# Substitutions at the interface between a minibinder and FlgN

The target was FlgN from Alkalibacterium, a member of a family of flagellar export chaperones. The binding site lay mainly along its helices and took in a connecting loop, presenting aliphatic side chains interspersed with polar and charged ones. All structures here were modelled, and every effect on binding is a prediction rather than a measurement.

Target sequence: MTKTEQVIDQLTQLKKLLEKEKAILINNQGSELAQVLREKEELLVSLSAFSEEGVDLKQLSSLSREVKALQETNLMLTEQSIRYTETMLEHIKKSAKQNHTYSKKGTFDQTKKSALVDQSL

Starting binder, 63 residues: SRMSPRRHRRLREFARRRGVPEYVASVAILMLVAAGPDAPDSDESMRETLAGFYGIPPEAIPP

Co-folded model of the target and the binder:
């Protein structure tokens, strides 16, 4: 295979992997994500070994744009998932404060002595 | 061809200083050259570019 064909092959594999990552994010299949991300890292490392010298960059142009667009989509889906999780954790944290009990952190150090709410910090 | 070697060096250095693997910057450079867009030149645009090619949120890259 020519160098250009090798890069096209690697970018095509990356595109397919990004489509798989997208499906994982949409379907909340987070347990599948770690392996996909490892495979993505391996492809990125492989691609990083190609210099632009001797590669017909015009042949890569369309596929590079597709890969970039998929990365942007997956980033947006990841950010939405993170924001949703942070909102839910904040609601859980409010509920836990009312029931509160054991804490190893900050507020524990200073208010322990006087607080009615400081039980076992 | 050595298109914008200063910009390539800045992106690699930006990645290195923030703990982004250098191979991410190398792939980003290859694909940006192939696609023909303007190279990122500000801290924010470099951060977004590296995050996009690495597949992580920009917030995961330290300021």
């Amino acid at each position: 295979m020519t160098k250009t064909e090798q890069v096209i092959d690697q970018l095509t594999q990356l595109k397919k992997l990004l489509e798989k990552e997208k499906a994982i994010l949409i379907n909340n299949q987070g347990s599948e994500l770690a392996q996909v991300l490892r495979e993505k890292e391996e492809l990125l490392v492989s691609l990083s070994a190609f210099s632009e010298e001797g590669v017909d960059l015009k042949q890569l142009s369309s596929l590079s744009r597709e890969v970039k667009a998929l990365q942007e989509t997956n980033l947006m889906l990841t950010e939405q998932s993170i924001r949703y999780t942070e909102t839910m954790l904040e609601h859980i944290k409010k509920s836990a404060k009312q029931n509160h009990t054991y804490s190893k952190k900050g507020t524990f150090d200073q208010t322990k002595k006087s607080a009615l709410v400081d039980q076992s910090l | 061809s050595r298109m914008s070697p200063r910009r390539h060096r800045r992106l690699r250095e930006f990645a290195r200083r923030r703990g982004v693997p250098e191979y991410v910057a190398s792939v980003a450079i290859l694909m940006l050259v192939a696609a023909g867009p303007d190279a990122p030149d500000s801290d924010e645009s470099m951060r977004e570019t590296l995050a996009g090619f690495y597949g992580i949120p920009p917030e995961a890259i330290p300021p």

In the starting model, binder helix 2 lay against a surface that included target Leu11, Leu44, Leu47, Leu57 and Leu60. Helix 3 met target Gln71, and the C-terminal loop passed target Leu75, Thr78 and Glu79. Each variant carried one substitution in the binder and was compared with the working design, meaning the best-ranked sequence up to that point.

## The C-terminal loop and helix 2

The loop substitution p.Pro57Arg was predicted to be neutral and was not retained. Proline had rested against target Leu75 and Thr78, whereas arginine reached target Ile82. The exchange of one peripheral contact for another apparently made little difference.

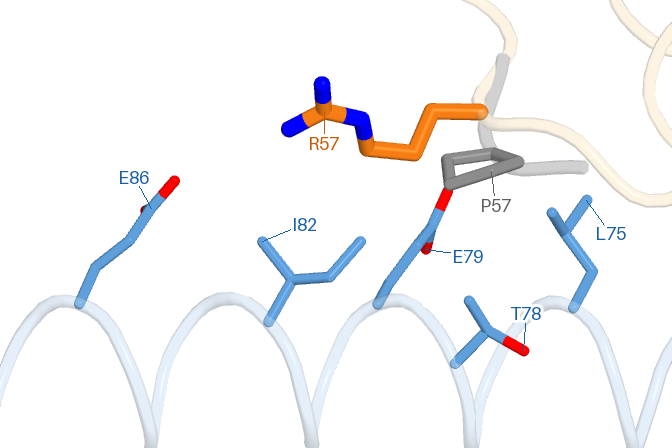
Substitution p.Pro57Arg, with the old side chain in gray, the new one in orange, and target Leu75, Thr78, Glu79, Ile82 and Glu86 in blue. These views use one predicted model apiece and draw its polar contacts as dashes; only those that persist from model to model count as bonds in the text.

In helix 2, p.Tyr23Asp ranked far worse than the working design. Tyrosine had formed a hydrogen bond with target Glu41 and packed against Glu41, Leu44 and Val45, but the aspartate variant could not be placed reliably on the target. A short carboxylate probably could not cover the same nonpolar surface, and it may also have been repelled by the glutamate.

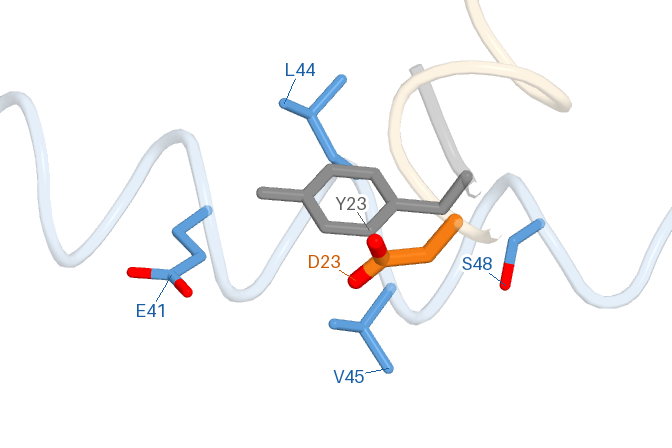
Substitution p.Tyr23Asp beside target Glu41, Leu44, Val45 and Ser48.

Further along the helix, p.Val33Phe was expected to hurt binding. Valine had contacted target Glu52 and Leu57, and with phenylalanine the arrangement of the complex became uncertain. The ring may have been too bulky for this spot beside the target's loop, although there were no dependable new contacts to confirm this.

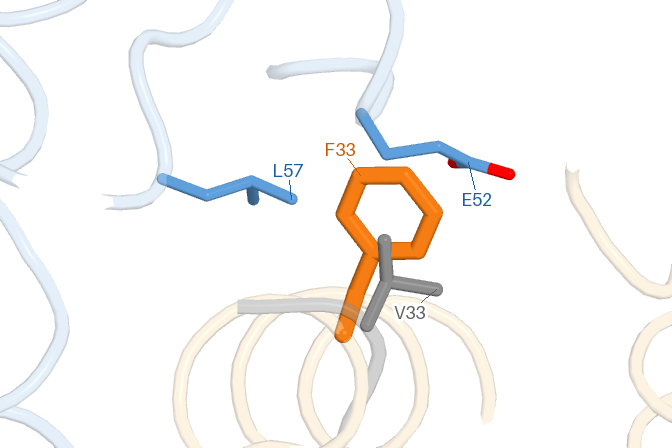
Substitution p.Val33Phe with target Glu52 and Leu57.

The p.Met31Ile variant, also in helix 2, ranked far better and became the working design. Methionine had touched target Leu11, Ser64 and Val67, and isoleucine kept only Leu11 and Ser64. Nearby, however, binder Leu32 now met target Lys68, and binder Ala35 met target Ser64 and Arg65. Binder Leu30 parted from target Glu52, and the backbone hydrogen bonds from binder Gly52 and Phe53 to target Gln71 were lost. The shorter, less flexible side chain may have let the end of helix 2 settle against the target, outweighing those losses.

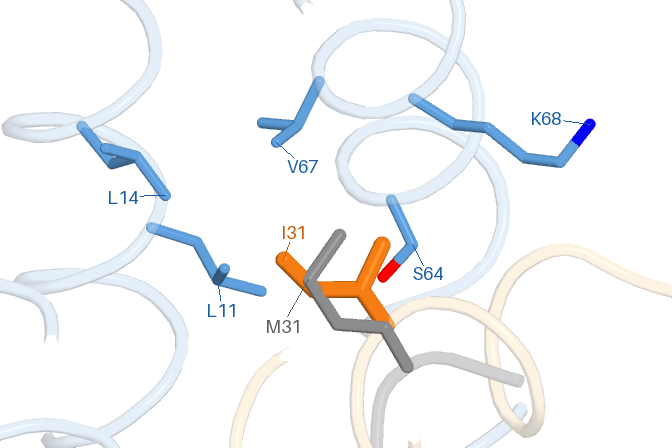
Substitution p.Met31Ile among target Leu11, Leu14, Ser64, Val67 and Lys68.

One helical turn earlier, p.Val27Leu was predicted to be strongly deleterious. Valine had nestled among target Leu44, Leu47 and Ser48, whereas the leucine variant yielded no trustworthy binding geometry. Both residues are hydrophobic, so the likely cause was leucine's greater length or different branching.

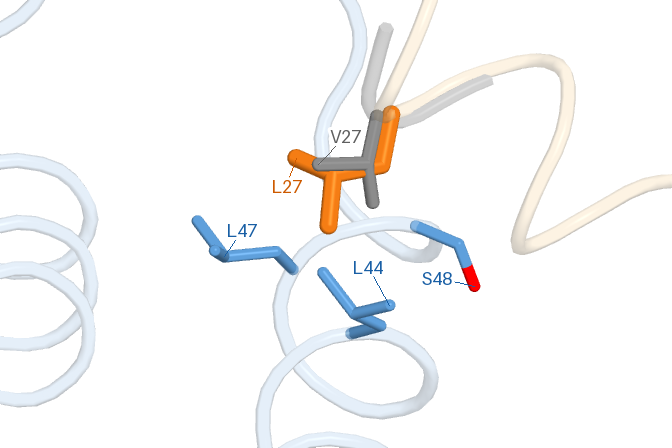
The p.Val27Leu variant laid onto the earlier design's pose, with target Leu44, Leu47 and Ser48.

## The aromatic contacts and the region around helix 3

With p.Phe53Ala in helix 3, the modelled interaction became weaker. The phenylalanine had packed against target Gln71, while alanine only grazed Gln71 and Leu44. Binder Ile31 also lost target Ser64, although binder Leu30 regained target Glu52. Removing the ring presumably left space that a methyl group could not fill.

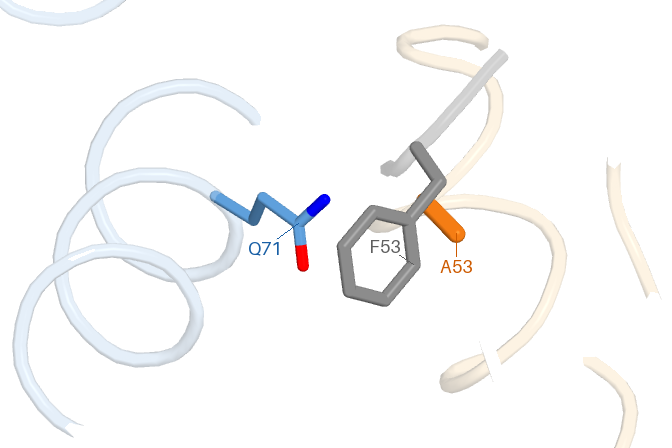
Substitution p.Phe53Ala next to target Gln71.

The helix 2 variant p.Tyr23Gln ranked far worse. In place of tyrosine's hydrogen bond to target Glu41 and its packing across Glu41, Leu44 and Val45, the model offered no well-defined complex. Glutamine is uncharged and can form hydrogen bonds, so repulsion alone could not explain both results at this position. Loss of the aromatic ring was the more plausible common cause.

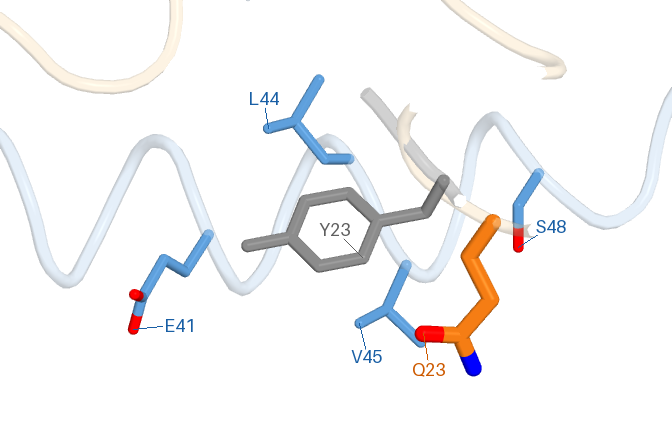
Substitution p.Tyr23Gln with target Glu41, Leu44, Val45 and Ser48.

In the loop after helix 3, p.Ile56Val left the ranking essentially unchanged, and isoleucine was kept. Both side chains made only glancing contact with target Leu75, and binder Leu30 picked up target Glu52 in the variant. A position so loosely engaged probably had little to lose from the removal of one carbon.

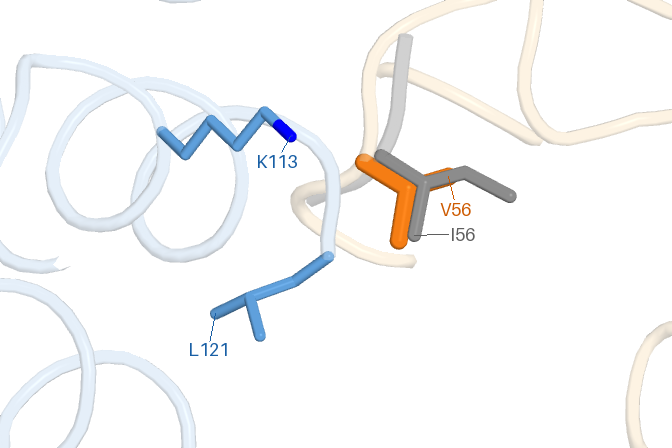
Substitution p.Ile56Val shown with target Lys113 and Leu121.

The helix 3 substitution p.Gly52Tyr was predicted to be deleterious. Glycine had scarcely reached target Lys40, Gln71 and Leu75. Tyrosine packed against target Leu18, Glu21, Gln71, Asn74 and Leu75 and formed hydrogen bonds with Glu21, Lys40 and Asn74, while binder Pro58 lost target Glu79. These richer contacts did not explain the result, though burying polar groups or accommodating the ring may have carried a cost.

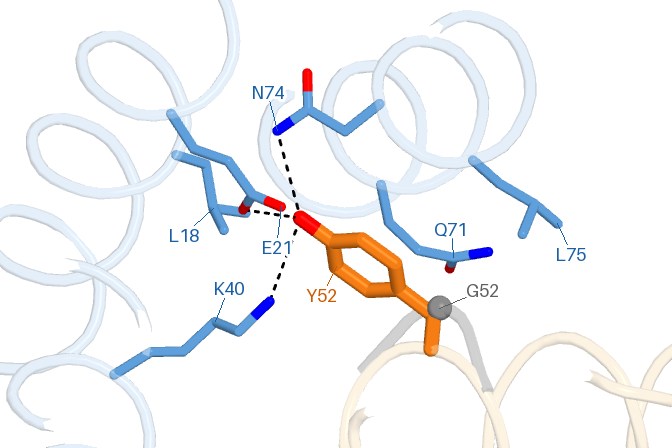
Substitution p.Gly52Tyr among target Leu18, Glu21, Lys40, Gln71, Asn74 and Leu75.

## The target surface from Ser64 to Glu72

Near the end of helix 2, p.Ala35Trp made the modelled interaction much weaker. Alanine had sat against target Ser64 and Arg65. Tryptophan instead lay along target Arg65 and Lys68, with a backbone hydrogen bond to Arg65. Binder Ile31 exchanged target Leu11 for Val67, and binder Val33 and Thr49 gained contacts with target Glu52 and Lys68, respectively. The pattern suggested that the large indole had disturbed the seating of the helix.

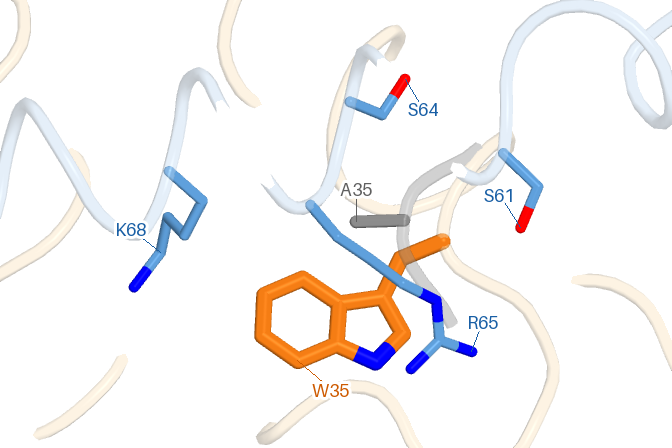
Substitution p.Ala35Trp beside target Ser61, Ser64, Arg65 and Lys68.

At the same position, p.Ala35Glu ranked far worse than the working design. Glutamate packed against target Arg65 and Lys68 and formed a salt bridge with the lysine, but it gave up alanine's contact with Ser64. Binder Leu32 lost target Lys68 and binder Pro58 lost target Glu79, while binder Leu30 gained target Glu52. Complementary charge apparently could not make up for the close fit of a small residue.

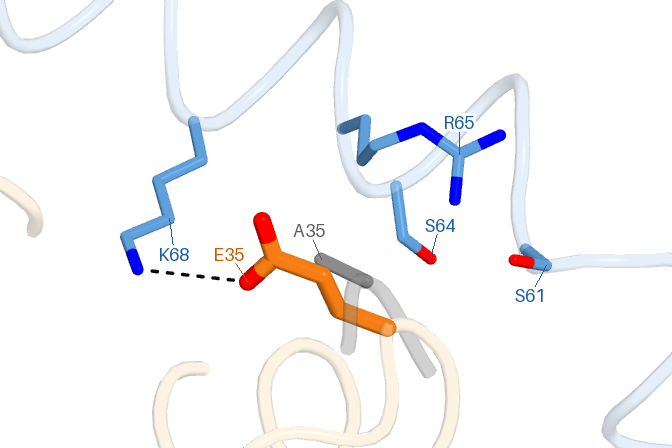
Substitution p.Ala35Glu with target Ser61, Ser64, Arg65 and Lys68.

In helix 3, p.Gly52Thr was expected to help and was carried forward alongside Ile31. Where glycine had made only marginal contact, threonine packed against target Gln71 and Glu72 and formed a backbone hydrogen bond with Gln71. Binder Phe53 traded its packing on that glutamine for a backbone hydrogen bond. Binder Leu30 and Pro37 gained target Glu52 and Lys68, respectively, and binder Pro58 withdrew from target Leu75 and Glu79. A compact, β-branched side chain may have filled the available space without tyrosine's demands for room.

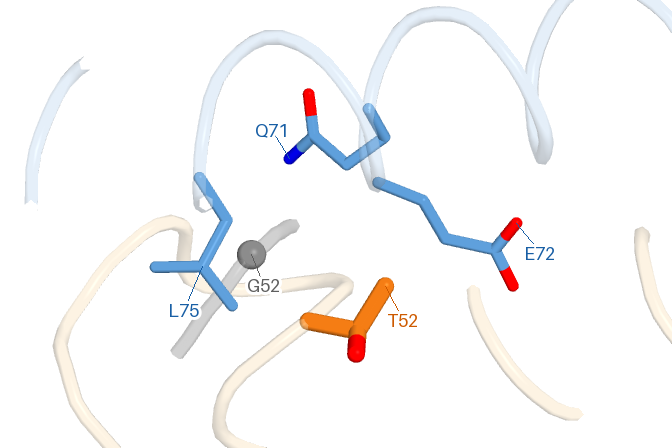
Substitution p.Gly52Thr against target Gln71, Glu72 and Leu75.

A strongly deleterious effect was predicted for p.Ala35Lys. Lysine retained alanine's contact with target Arg65 but exchanged Ser64 for Lys68, bringing like charges together. Binder Ala34 lost a backbone hydrogen bond to target Ser61, and the newly gained contacts of binder Leu30 and Pro37 disappeared. Repulsion may have contributed, but aromatic, acidic and basic replacements had all ranked far below alanine, which pointed to size as the shared problem.

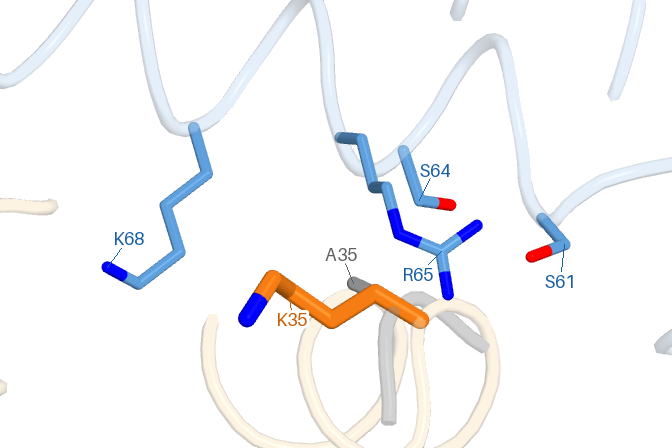
Substitution p.Ala35Lys near target Ser61, Ser64, Arg65 and Lys68.

## Helices 2 and 3 and their connecting loop

Introduced into the working design that now carried Thr52, p.Val27Leu ranked far worse. This time its contacts could be read: leucine touched target Leu44 and Leu47 but lacked valine's contact with Ser48. Binder Ile31, Pro37 and Pro57 also separated from target Leu11, Lys68 and Ile82, respectively. Such scattered losses suggested that the longer side chain shifted the binder as a whole, consistent with its earlier result.

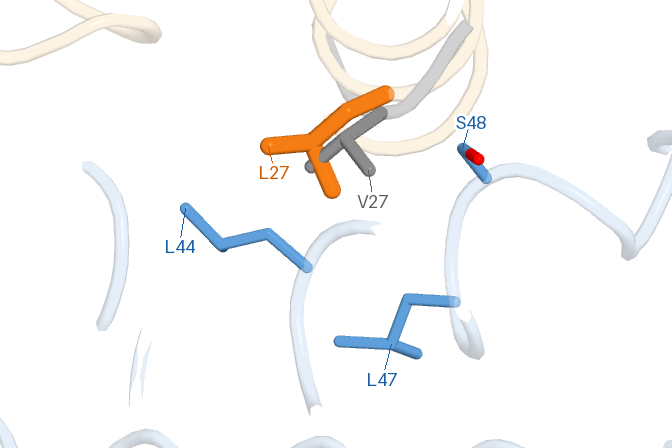
Substitution p.Val27Leu with target Leu44, Leu47 and Ser48.

The modelled interaction weakened greatly with p.Thr52Asn in helix 3. Like threonine, asparagine packed against target Gln71 and Glu72, but a hydrogen bond to the backbone of Glu72 replaced the backbone hydrogen bond with Gln71. This modest change did not readily account for so large an effect. Together with the glycine and tyrosine results, it suggested that threonine's particular shape mattered more than polarity alone.

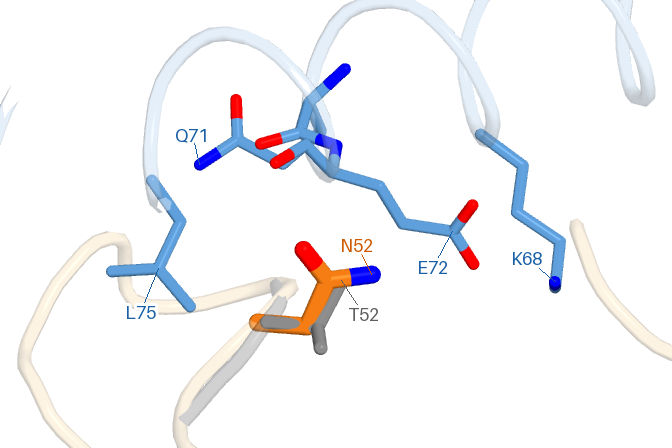
Substitution p.Thr52Asn beside target Lys68, Gln71, Glu72 and Leu75.

At the adjacent position, p.Phe53Tyr was expected to hurt. Phenylalanine had packed against target Lys68 and made a backbone hydrogen bond with Gln71, whereas tyrosine simply rested on Gln71. Binder Thr52 lost its own backbone hydrogen bond to that residue, and binder Leu30 lost target Glu52. The added hydroxyl may have nudged helix 3 out of position. Since alanine had also ranked worse, the site seemed best matched to an unsubstituted phenyl ring.

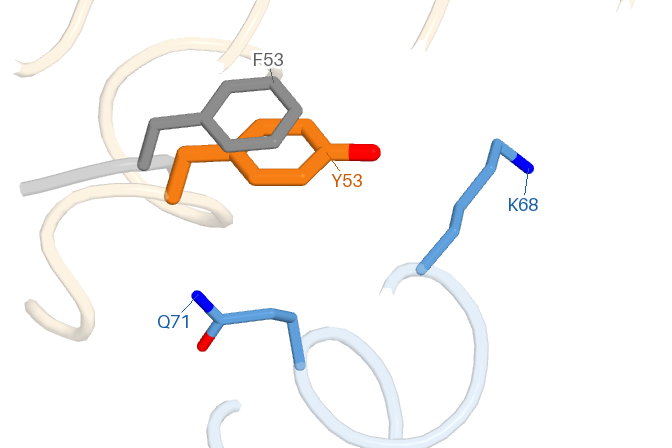
Substitution p.Phe53Tyr with target Lys68 and Gln71.

The p.Ala34Ile variant in helix 2 ranked far worse. Alanine had contacted target Leu60 and formed a backbone hydrogen bond with Ser61. Isoleucine touched target Leu60 and Ser64 without that bond, and binder Pro37 lost target Lys68. As at neighbouring position 35, extra bulk probably kept the helix from approaching closely.

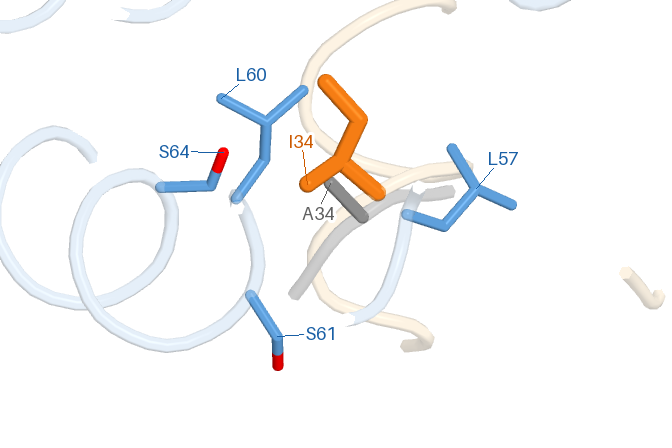
Substitution p.Ala34Ile among target Leu57, Leu60, Ser61 and Ser64.

In the loop following helix 2, p.Pro37Asp was predicted to be beneficial and entered the working design. Proline had packed against target Lys68, and aspartate formed a salt bridge with it, although binder Thr52 lost its backbone hydrogen bond to target Gln71. Glutamate at binder position 35 had paired with the same lysine yet ranked far worse. The loop presumably had room to present a carboxylate without disturbing the packing of the helix.

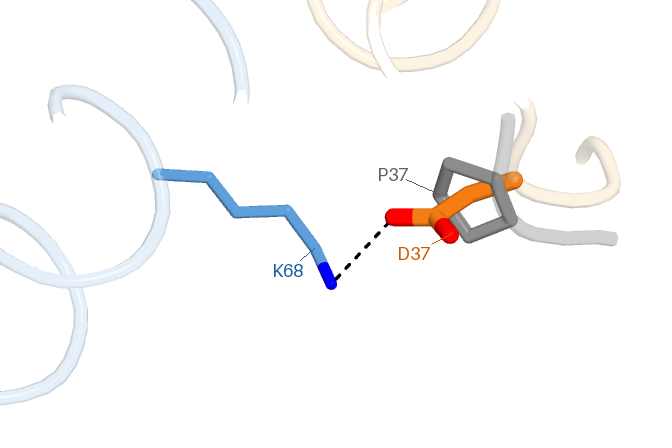
Substitution p.Pro37Asp facing target Lys68.

## The interface as a whole

The best design of the series combined p.Met31Ile, p.Pro37Asp and p.Gly52Thr. It ranked far better than the starting binder, and its interface was predicted with confidence.

Final binder sequence: SRMSPRRHRRLREFARRRGVPEYVASVAILILVAAGDDAPDSDESMRETLATFYGIPPEAIPP

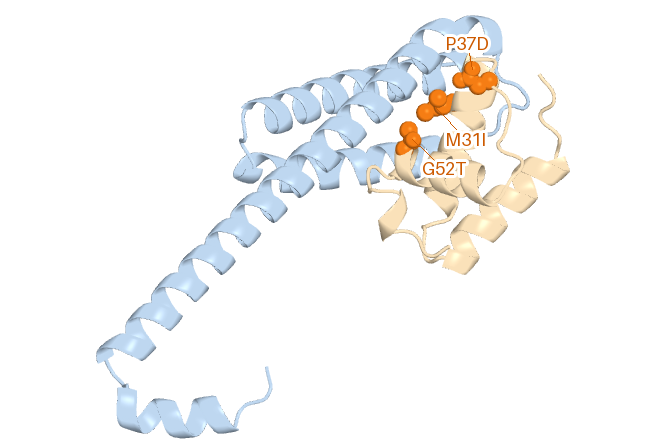
The whole final complex, with the target in pale blue, the binder in pale orange and the side chains that differ from the start as orange spheres.

For this target, the predictions favored a closely fitted helix 2 as the core of the interface. The preferred binder residues were an aromatic Tyr23 over target Glu41, Leu44 and Val45, a compact Val27 among target Leu44, Leu47 and Ser48, and a β-branched Ile31 against target Leu11 and Ser64. Toward the end of the helix, small side chains were favored: valine at position 33, and alanine at positions 34 and 35, opposite target Leu60, Ser64 and Arg65.

Around this core, the models preferred an acidic residue at binder position 37 to pair with target Lys68, threonine at position 52 against target Gln71 and Glu72, and phenylalanine at position 53. Binder loop positions 56 and 57 each tolerated the one substitution examined.

The predictions disfavored replacing the ring of binder Tyr23 with a smaller polar group, lengthening Val27, enlarging positions 33 to 35, placing tyrosine or asparagine at position 52, and either truncating or hydroxylating Phe53. Overall, they favored side chains that matched the available space over larger ones, even when the larger residue added a hydrogen bond or a salt bridge.